Side-chain changes in a minibinder against a DUF551 domain

A tryptophan, with a broad ring and a nitrogen that can donate a hydrogen bond, stands out on one strand of the target, a DUF551 domain-containing protein from Enterobacterales. The site also offers valines, tyrosines and acidic loops to an 89-residue helical minibinder. All structures and binding effects described here are computed, and none has been measured.

Target sequence: MTKTLNLELQPSSVKPGTEEYPRQYIIVNRFDYYNVVVGAFDSDGKFLYFQGWDNGDYTTFRPGDYAYWAVLPAKKPE

Starting design: SAEEEIEREGEKFLKLAIEEAKKEGVKLPYDKKLKKMLVAYVRHILAYKKIHGSPHSEESLRELLEFSFGDNPRAEKIMFRLFKDFIKQ

Here is the predicted structure of the unmutated complex.
Amino acid sequence: MTKTLNLELQPSSVKPGTEEYPRQYIIVNRFDYYNVVVGAFDSDGKFLYFQGWDNGDYTTFRPGDYAYWAVLPAKKPE
Amino acid sequence: SAEEEIEREGEKFLKLAIEEAKKEGVKLPYDKKLKKMLVAYVRHILAYKKIHGSPHSEESLRELLEFSFGDNPRAEKIMFRLFKDFIKQ
């Protein structure tokens, strides 16, 4: 039986907020390539950028580096 | 500065990780990129503590480490031990 996951893609102009439990995200560039990333926030909770592994490098992705993002479902933090 | 302290902590972590890996005969992944990732993890952990007023739980720390080490369980075990000590301080 096939299962479906629906993700709400947000434009890069919208920034993620902090979450009580760490979250992973998918970012999508203008060529529809995907990266799984984590969000980086400053000590005031302001979004800085995404970071994740891309071709063996721990890469920083700023809003100009991707077109869309979505938050992945939380694992069982409870 | 705060950034310089984060960089120093990341370098300290790298040295500890290399020492522990050598003792256990474990090859650490990522080569030259490991330092860059460890610095990012230190920044993340310290920011989280300030934002939430408490350190990461062991469960949330394990998820952070799984992101980078999930397919290298021997390295993940070393990193979990080292970061667990770090978040207690």

The binder initially meets the target mainly through its second and third helices. Each mutant is made from the best design so far and compared with it, and mutations always refer to the binder.

The first mutant is Y30S/H52F/K77E. Binder Y30 rests on target W53, H52 meets target E20 and hydrogen-bonds to the E19 backbone, and K77 has no steady contact. The mutant is predicted to bind much more weakly. No reliable bound arrangement emerges, so contacts cannot show which mutation is responsible.

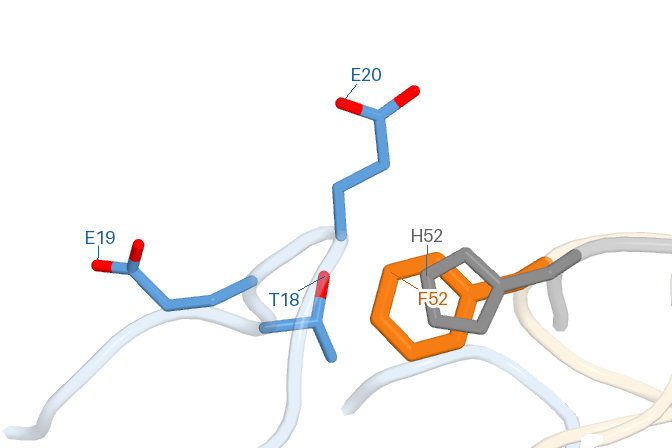
H52F, overlaid on the earlier pose near target T18, E19 and E20, with the old side chain gray, the new one orange and target residues blue. Only one of the repeated predictions is pictured each time, with dashes for its possible hydrogen bonds; the text goes by what most predictions agree on, which may be fewer bonds.

A2F/S54K/H56Y alters A2 in the first helix and S54 in a loop, neither in steady contact, and H56, which grazes target P22. The modelled interaction gets stronger, and all three are carried forward. F2 lies against target D42 and S43, K54 forms a salt bridge with target E20, and Y56 covers P22. Binder R43 also engages target A40 and F41. Charge pairing and added aromatic surface may both contribute.

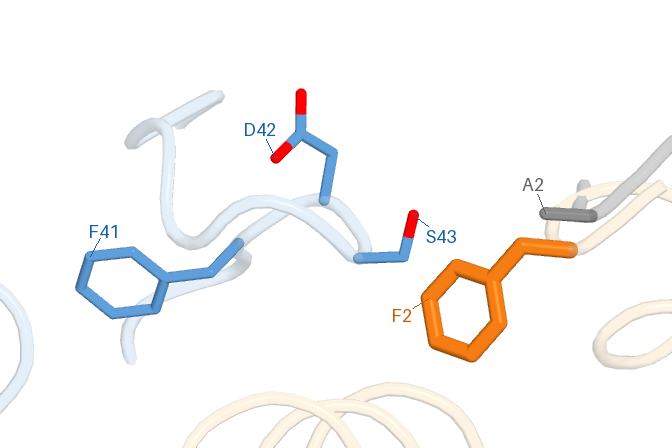
A2F near target F41, D42 and S43, with the old binder overlaid on the new pose.

In K36Y/R43M/Y56I, the outgoing K36 and R43 hydrogen-bond to the target backbone at Y58 and F41, respectively, while Y56 covers target P22. Predicted binding is far weaker. The complex cannot be modelled with confidence, though losing the two flexible, positive donors is a plausible cause.

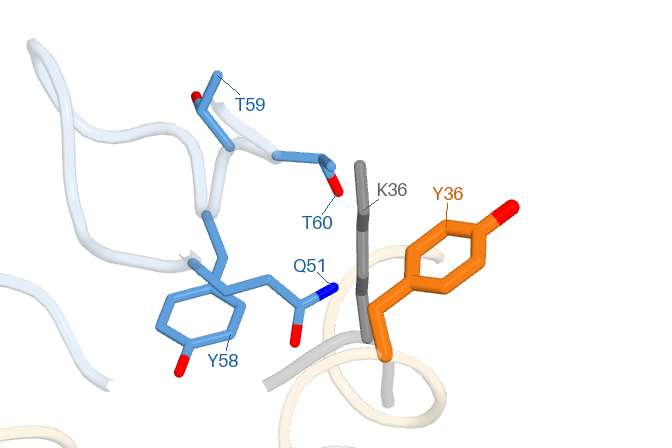
K36Y beside target Q51, Y58, T59 and T60.

M37Y/R43K/K54E changes the methionine against target W53 and Y58, the arginine at target F41 and the lysine paired with target E20. It is predicted to weaken binding greatly, and yields no dependable pose. E54 might repel E20, and a rigid tyrosine might crowd the target's rings.

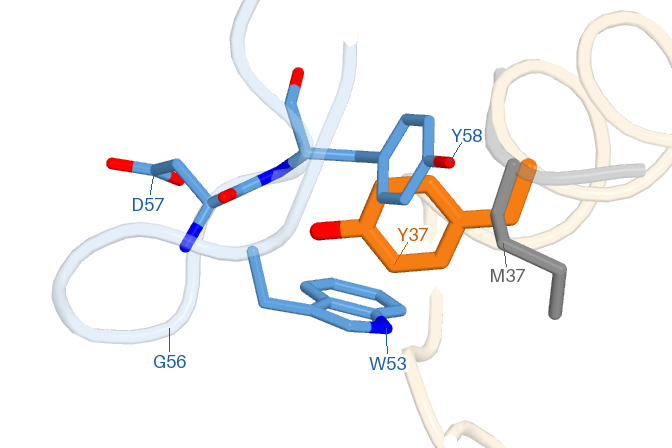
M37Y, overlaid on the earlier pose, with target W53, G56, D57 and Y58.

R43E/L64R/F67I replaces the same arginine, along with L64, which brushes target Q24 and V38, and F67, which here touches target V36 and W53. The modelled interaction gets much weaker, leaving the binder's placement uncertain. Glutamate cannot donate arginine's hydrogen bond, and a charge near V38 may be costly to bury.

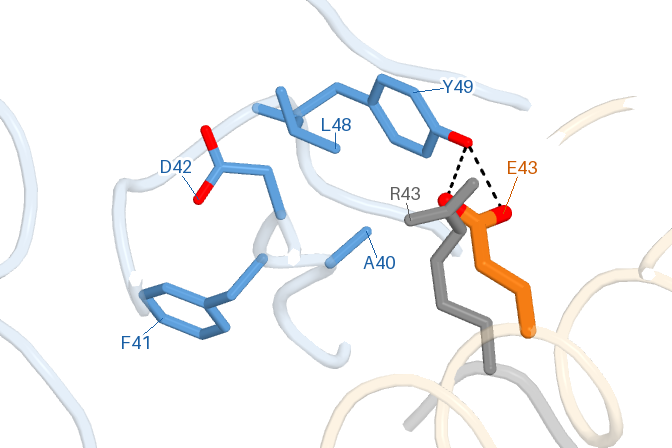
R43E among target A40, F41, D42, L48 and Y49.

H52F/L64M revisits the histidine at target E19 and E20 and the leucine near target V38. Predicted binding is essentially unchanged, and neither mutation is kept. F52 meets target T18 and Y21, while binder Y48 and K54 lose their polar links to E20, perhaps an even trade. H52F alone therefore seems unlikely to explain the first mutant.

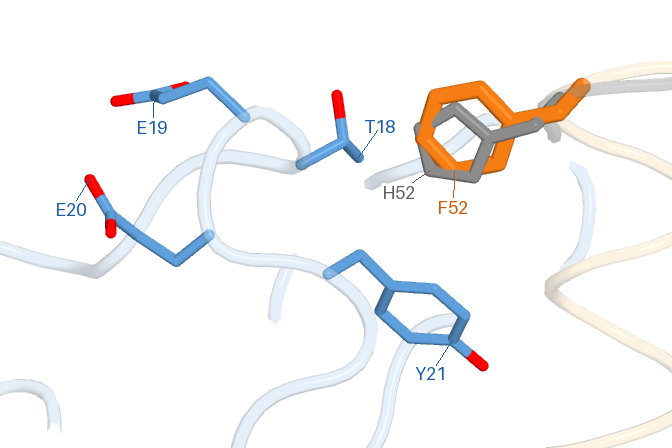
H52F beside target T18, E19, E20 and Y21.

R43Y/F67W puts new rings where R43 meets target A40 and F41 and where F67 meets target V36 and W53. This design is predicted to bind far more weakly. Y43 retains the backbone hydrogen bond, but W67 keeps only V36. The lost charge or a poorly fitting larger ring could be responsible.

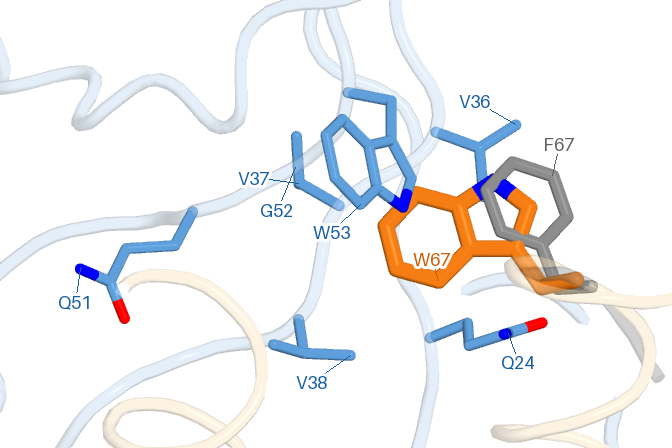
F67W with target Q24, V36, V38 and W53.

A40W/Y48R replaces binder A40, against target Y58, and Y48, which runs along target E20 to P22 and bonds to the E20 backbone. The pair is predicted to weaken binding sharply. W40 reaches target V38, G39, A40 and Q51, and R48 keeps the hydrogen bond, but binder F2, K36 and R43 lose contacts. The bulky tryptophan may shift the whole helix.

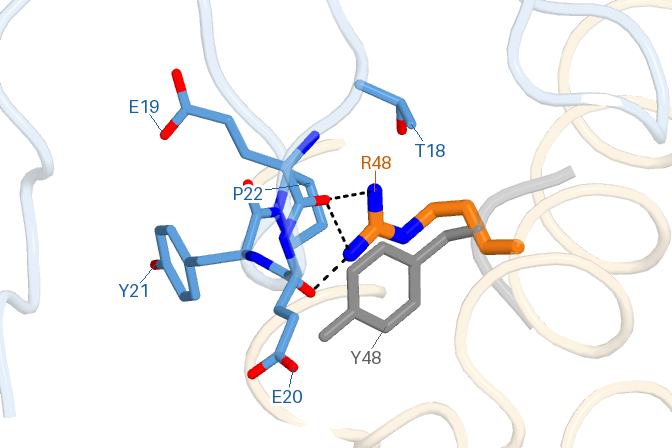
Y48R along target residues T18 to P22.

A40I/S60D changes that alanine at target Y58 and the serine at target P22. The computed interaction is much weaker. I40 adds target Q51 and D60 stays on P22, yet binder F2, K36 and R43 lose the same contacts as before, suggesting that bulk at position 40 disturbs the fit.

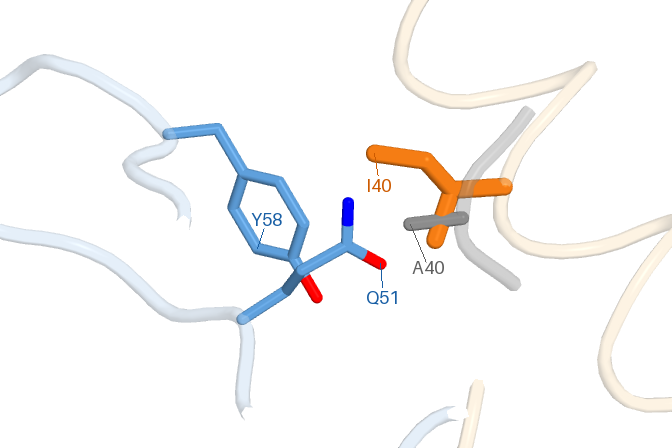
A40I next to target Q51 and Y58.

Y30S/S60N exchanges the loop tyrosine on target W53 and the serine on target P22. The mutant is predicted to bind more tightly and becomes the best design so far. S30 has no steady contact, N60 stays on P22, and the salt bridge to target D57 passes from binder K33 to K36. These contacts do not clearly explain the gain, but Y30 appears dispensable.

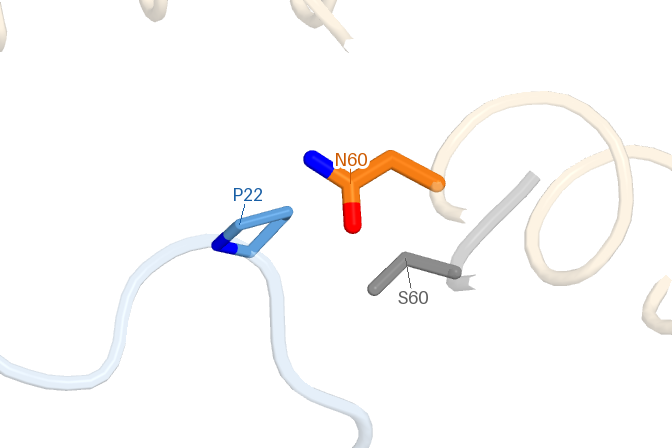
S60N beside target P22.

K33H/H44R/Y48G spans the second helix, where K33 meets target G56 and D57, H44 meets target Y21 and V38 to A40, and Y48 lies over Y21 and P22. Modelled binding becomes far weaker. H33 and R44 find new hydrogen bonds, but G48 loses touch with the target. Glycine probably costs both packing and helix stability.

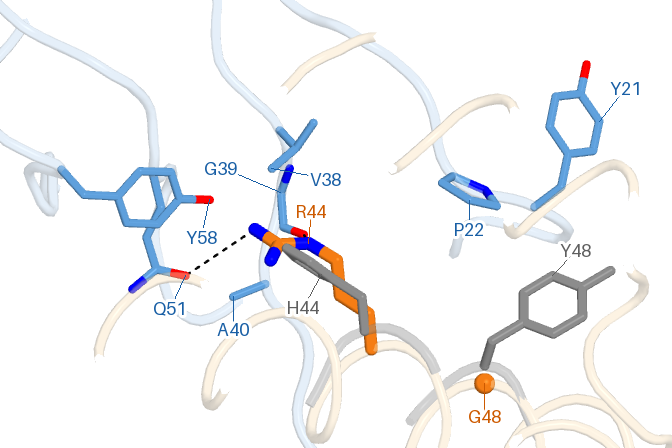
H44R and Y48G with target Y21, P22, V38, G39 and Q51.

A47E/Y48F/F67W involves A47, lightly touching target Y21, F41 and D42, Y48 on target Y21 and P22, and F67, now spread across target Q24, V36 to V38, G52 and Y58. Much weaker binding is predicted. E47 bonds to the F41 backbone and F48 stays on its loop, whereas W67 retains only Q24 and V36. Tryptophan again seems to fit this patch poorly.

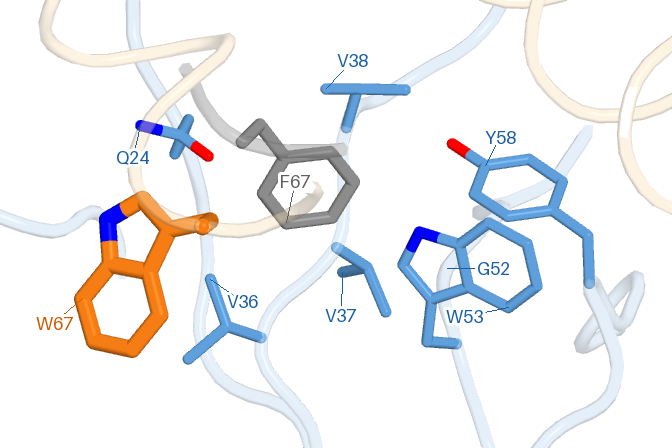
F67W among target Q24, V36, V37, V38, G52 and Y58.

H44N/S68L replaces the histidine over target V38 and the serine hydrogen-bonded to target W53. The modelled interaction gets weaker. N44 touches only target Y21, and L68 moves to target Y58. Leaving the V38 strand or losing the small polar partner of W53 could account for this.

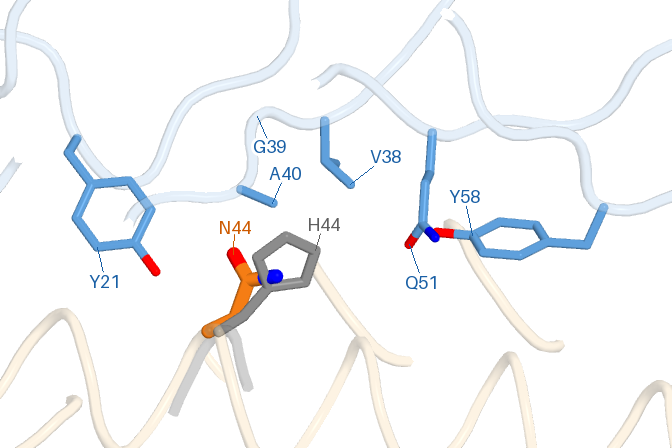
H44N near target Y21, V38, G39 and A40.

With F2R/E63D/S68M, the outgoing residues touch target S43, K75 and W53, respectively. The combination is predicted to weaken binding severely. There is no trustworthy pose to interpret, although methionine, like leucine, may be too large for position 68.

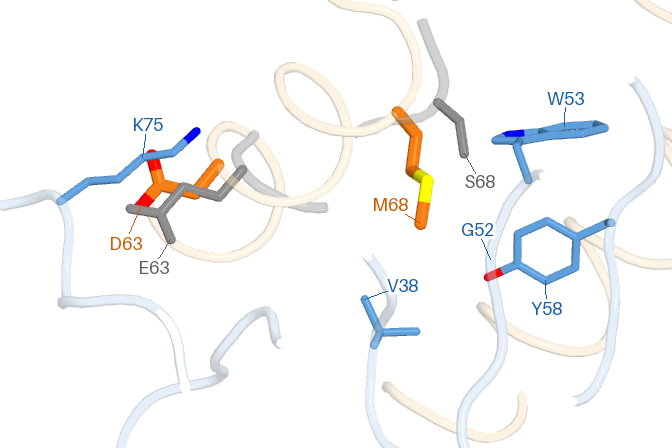
S68M and E63D with target V38, G52, W53, Y58 and K75.

M37V/Y41V shortens M37, against target W53 and Y58, and Y41, which only skims Y58. The pair is predicted to strengthen binding and is carried forward. V37 still touches both rings, V41 has no steady contact, and binder S68 now bonds to W53 through its own backbone. Smaller side chains may let the helix settle more comfortably.

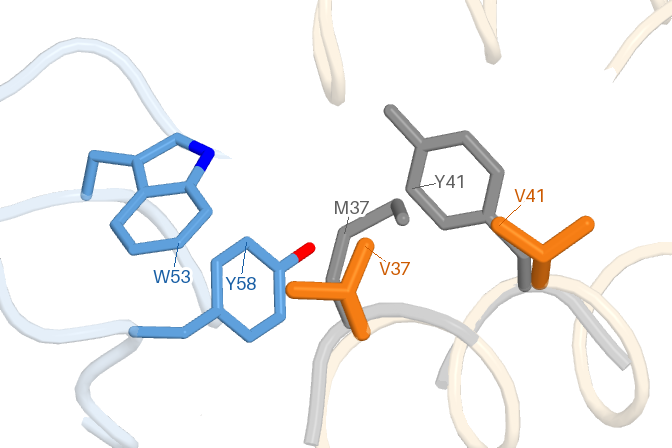
M37V and Y41V beside target W53 and Y58.

I51L/E59I alters I51, on target T18 and G45, and E59, against target K76. This mutant is predicted to bind more weakly. L51 adds target D44, but I59 loses K76, and binder R43 loses its bond to target F41. Removing an acid beside a lysine may be part of the cost.

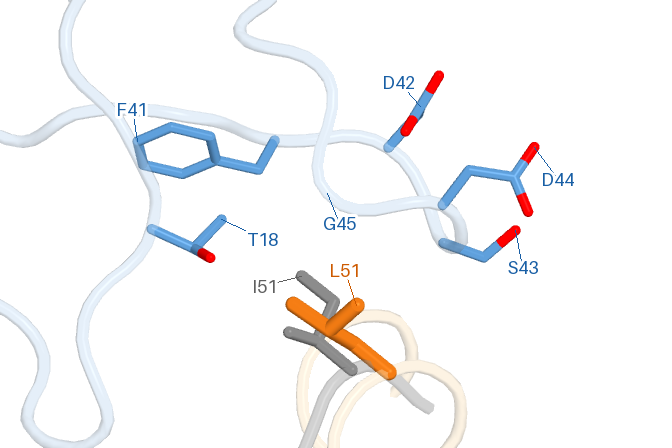
I51L with target T18 and residues F41 to G45.

H44Q/N60D changes the residues touching target V38 and P22, respectively. The modelled interaction stays about the same, so the best design so far stands. Q44 keeps V38 and bonds to the target's G39 backbone, while D60 remains on P22. New packing around target Y21 may offset hydrogen bonds lost at target E19 and E20. Tolerance of D60 here also points toward A40I as the problem in A40I/S60D.

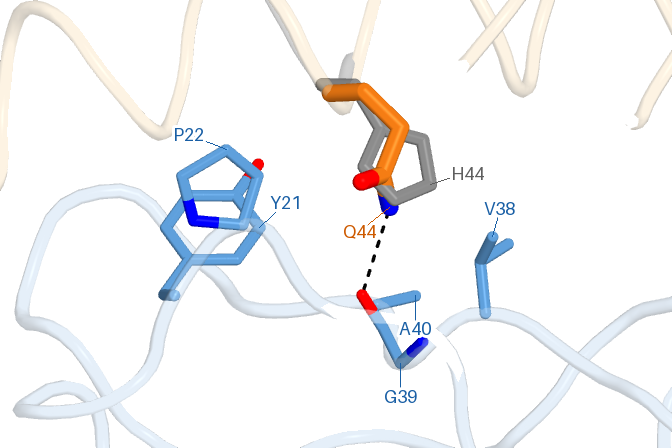
H44Q among target Y21, P22, V38, G39 and A40.

P29K/A40Q replaces a loop proline on target W53 and the alanine on target Y58. Binding is predicted to be far weaker. K29 still meets W53, and Q40 adds target V38 and Q51 and a hydrogen bond to Y58, so the contacts offer little explanation. Crowding or a looser loop is possible.

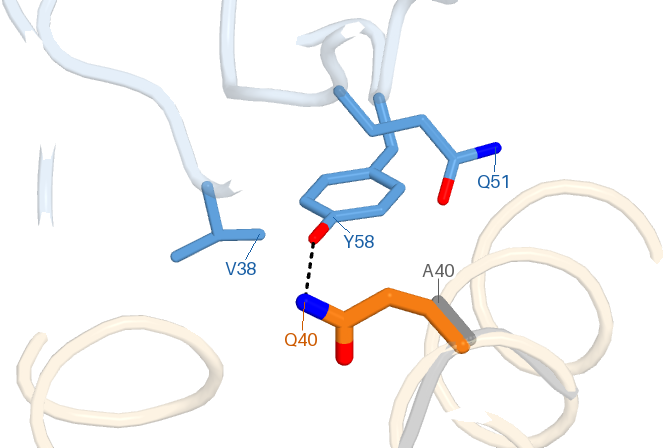
A40Q beside target V38, Q51 and Y58.

A40V/Y48K changes the same alanine and the tyrosine that covers target P22 and bonds to the E20 backbone. The modelled interaction gets weaker. V40 adds target Q51, while K48 touches E20 but gives up both P22 and the hydrogen bond. Modest extra bulk and the missing ring may each matter.

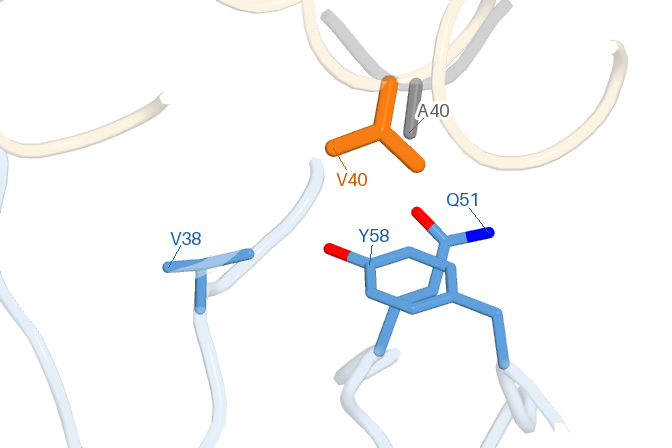
A40V beside target V38, Q51 and Y58.

The best design overall carries A2F/Y30S/M37V/Y41V/S54K/H56Y/S60N and is predicted to bind much more tightly than the start, with a confidently modelled interface.

Final design: SFEEEIEREGEKFLKLAIEEAKKEGVKLPSDKKLKKVLVAVVRHILAYKKIHGKPYSEENLRELLEFSFGDNPRAEKIMFRLFKDFIKQ

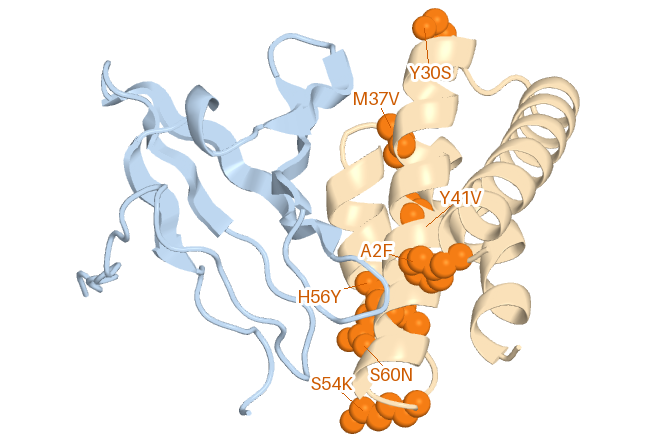
The final complex, with the target pale blue, the binder pale orange and side chains that differ from the start as orange spheres.

Because the mutations came in groups, preferences at single positions are inferences. At the target's strands, the predictions favor binder F67 across V36 to V38, and compact binder residues around target W53 and Y58: valine at 37, alanine at 40 and serine at 68. Histidine or glutamine suits binder position 44. Around the edges, they favor arginine at 43 for the target's F41 backbone, tyrosines at 48 and 56 against target P22, and phenylalanine at 2 by target S43. Complementary charges complete the surface, with binder K54 facing target E20, and binder E59 and E66 facing target K76 and K75.

The predictions argue against enlarging binder positions 40 and 68, replacing R43, Y48 or F67, and placing an acid opposite target E20. In these models, extra contacts alone do not make a better design: the target favors a snug center of small side chains and a phenylalanine, bordered by aromatic rings and matching charges.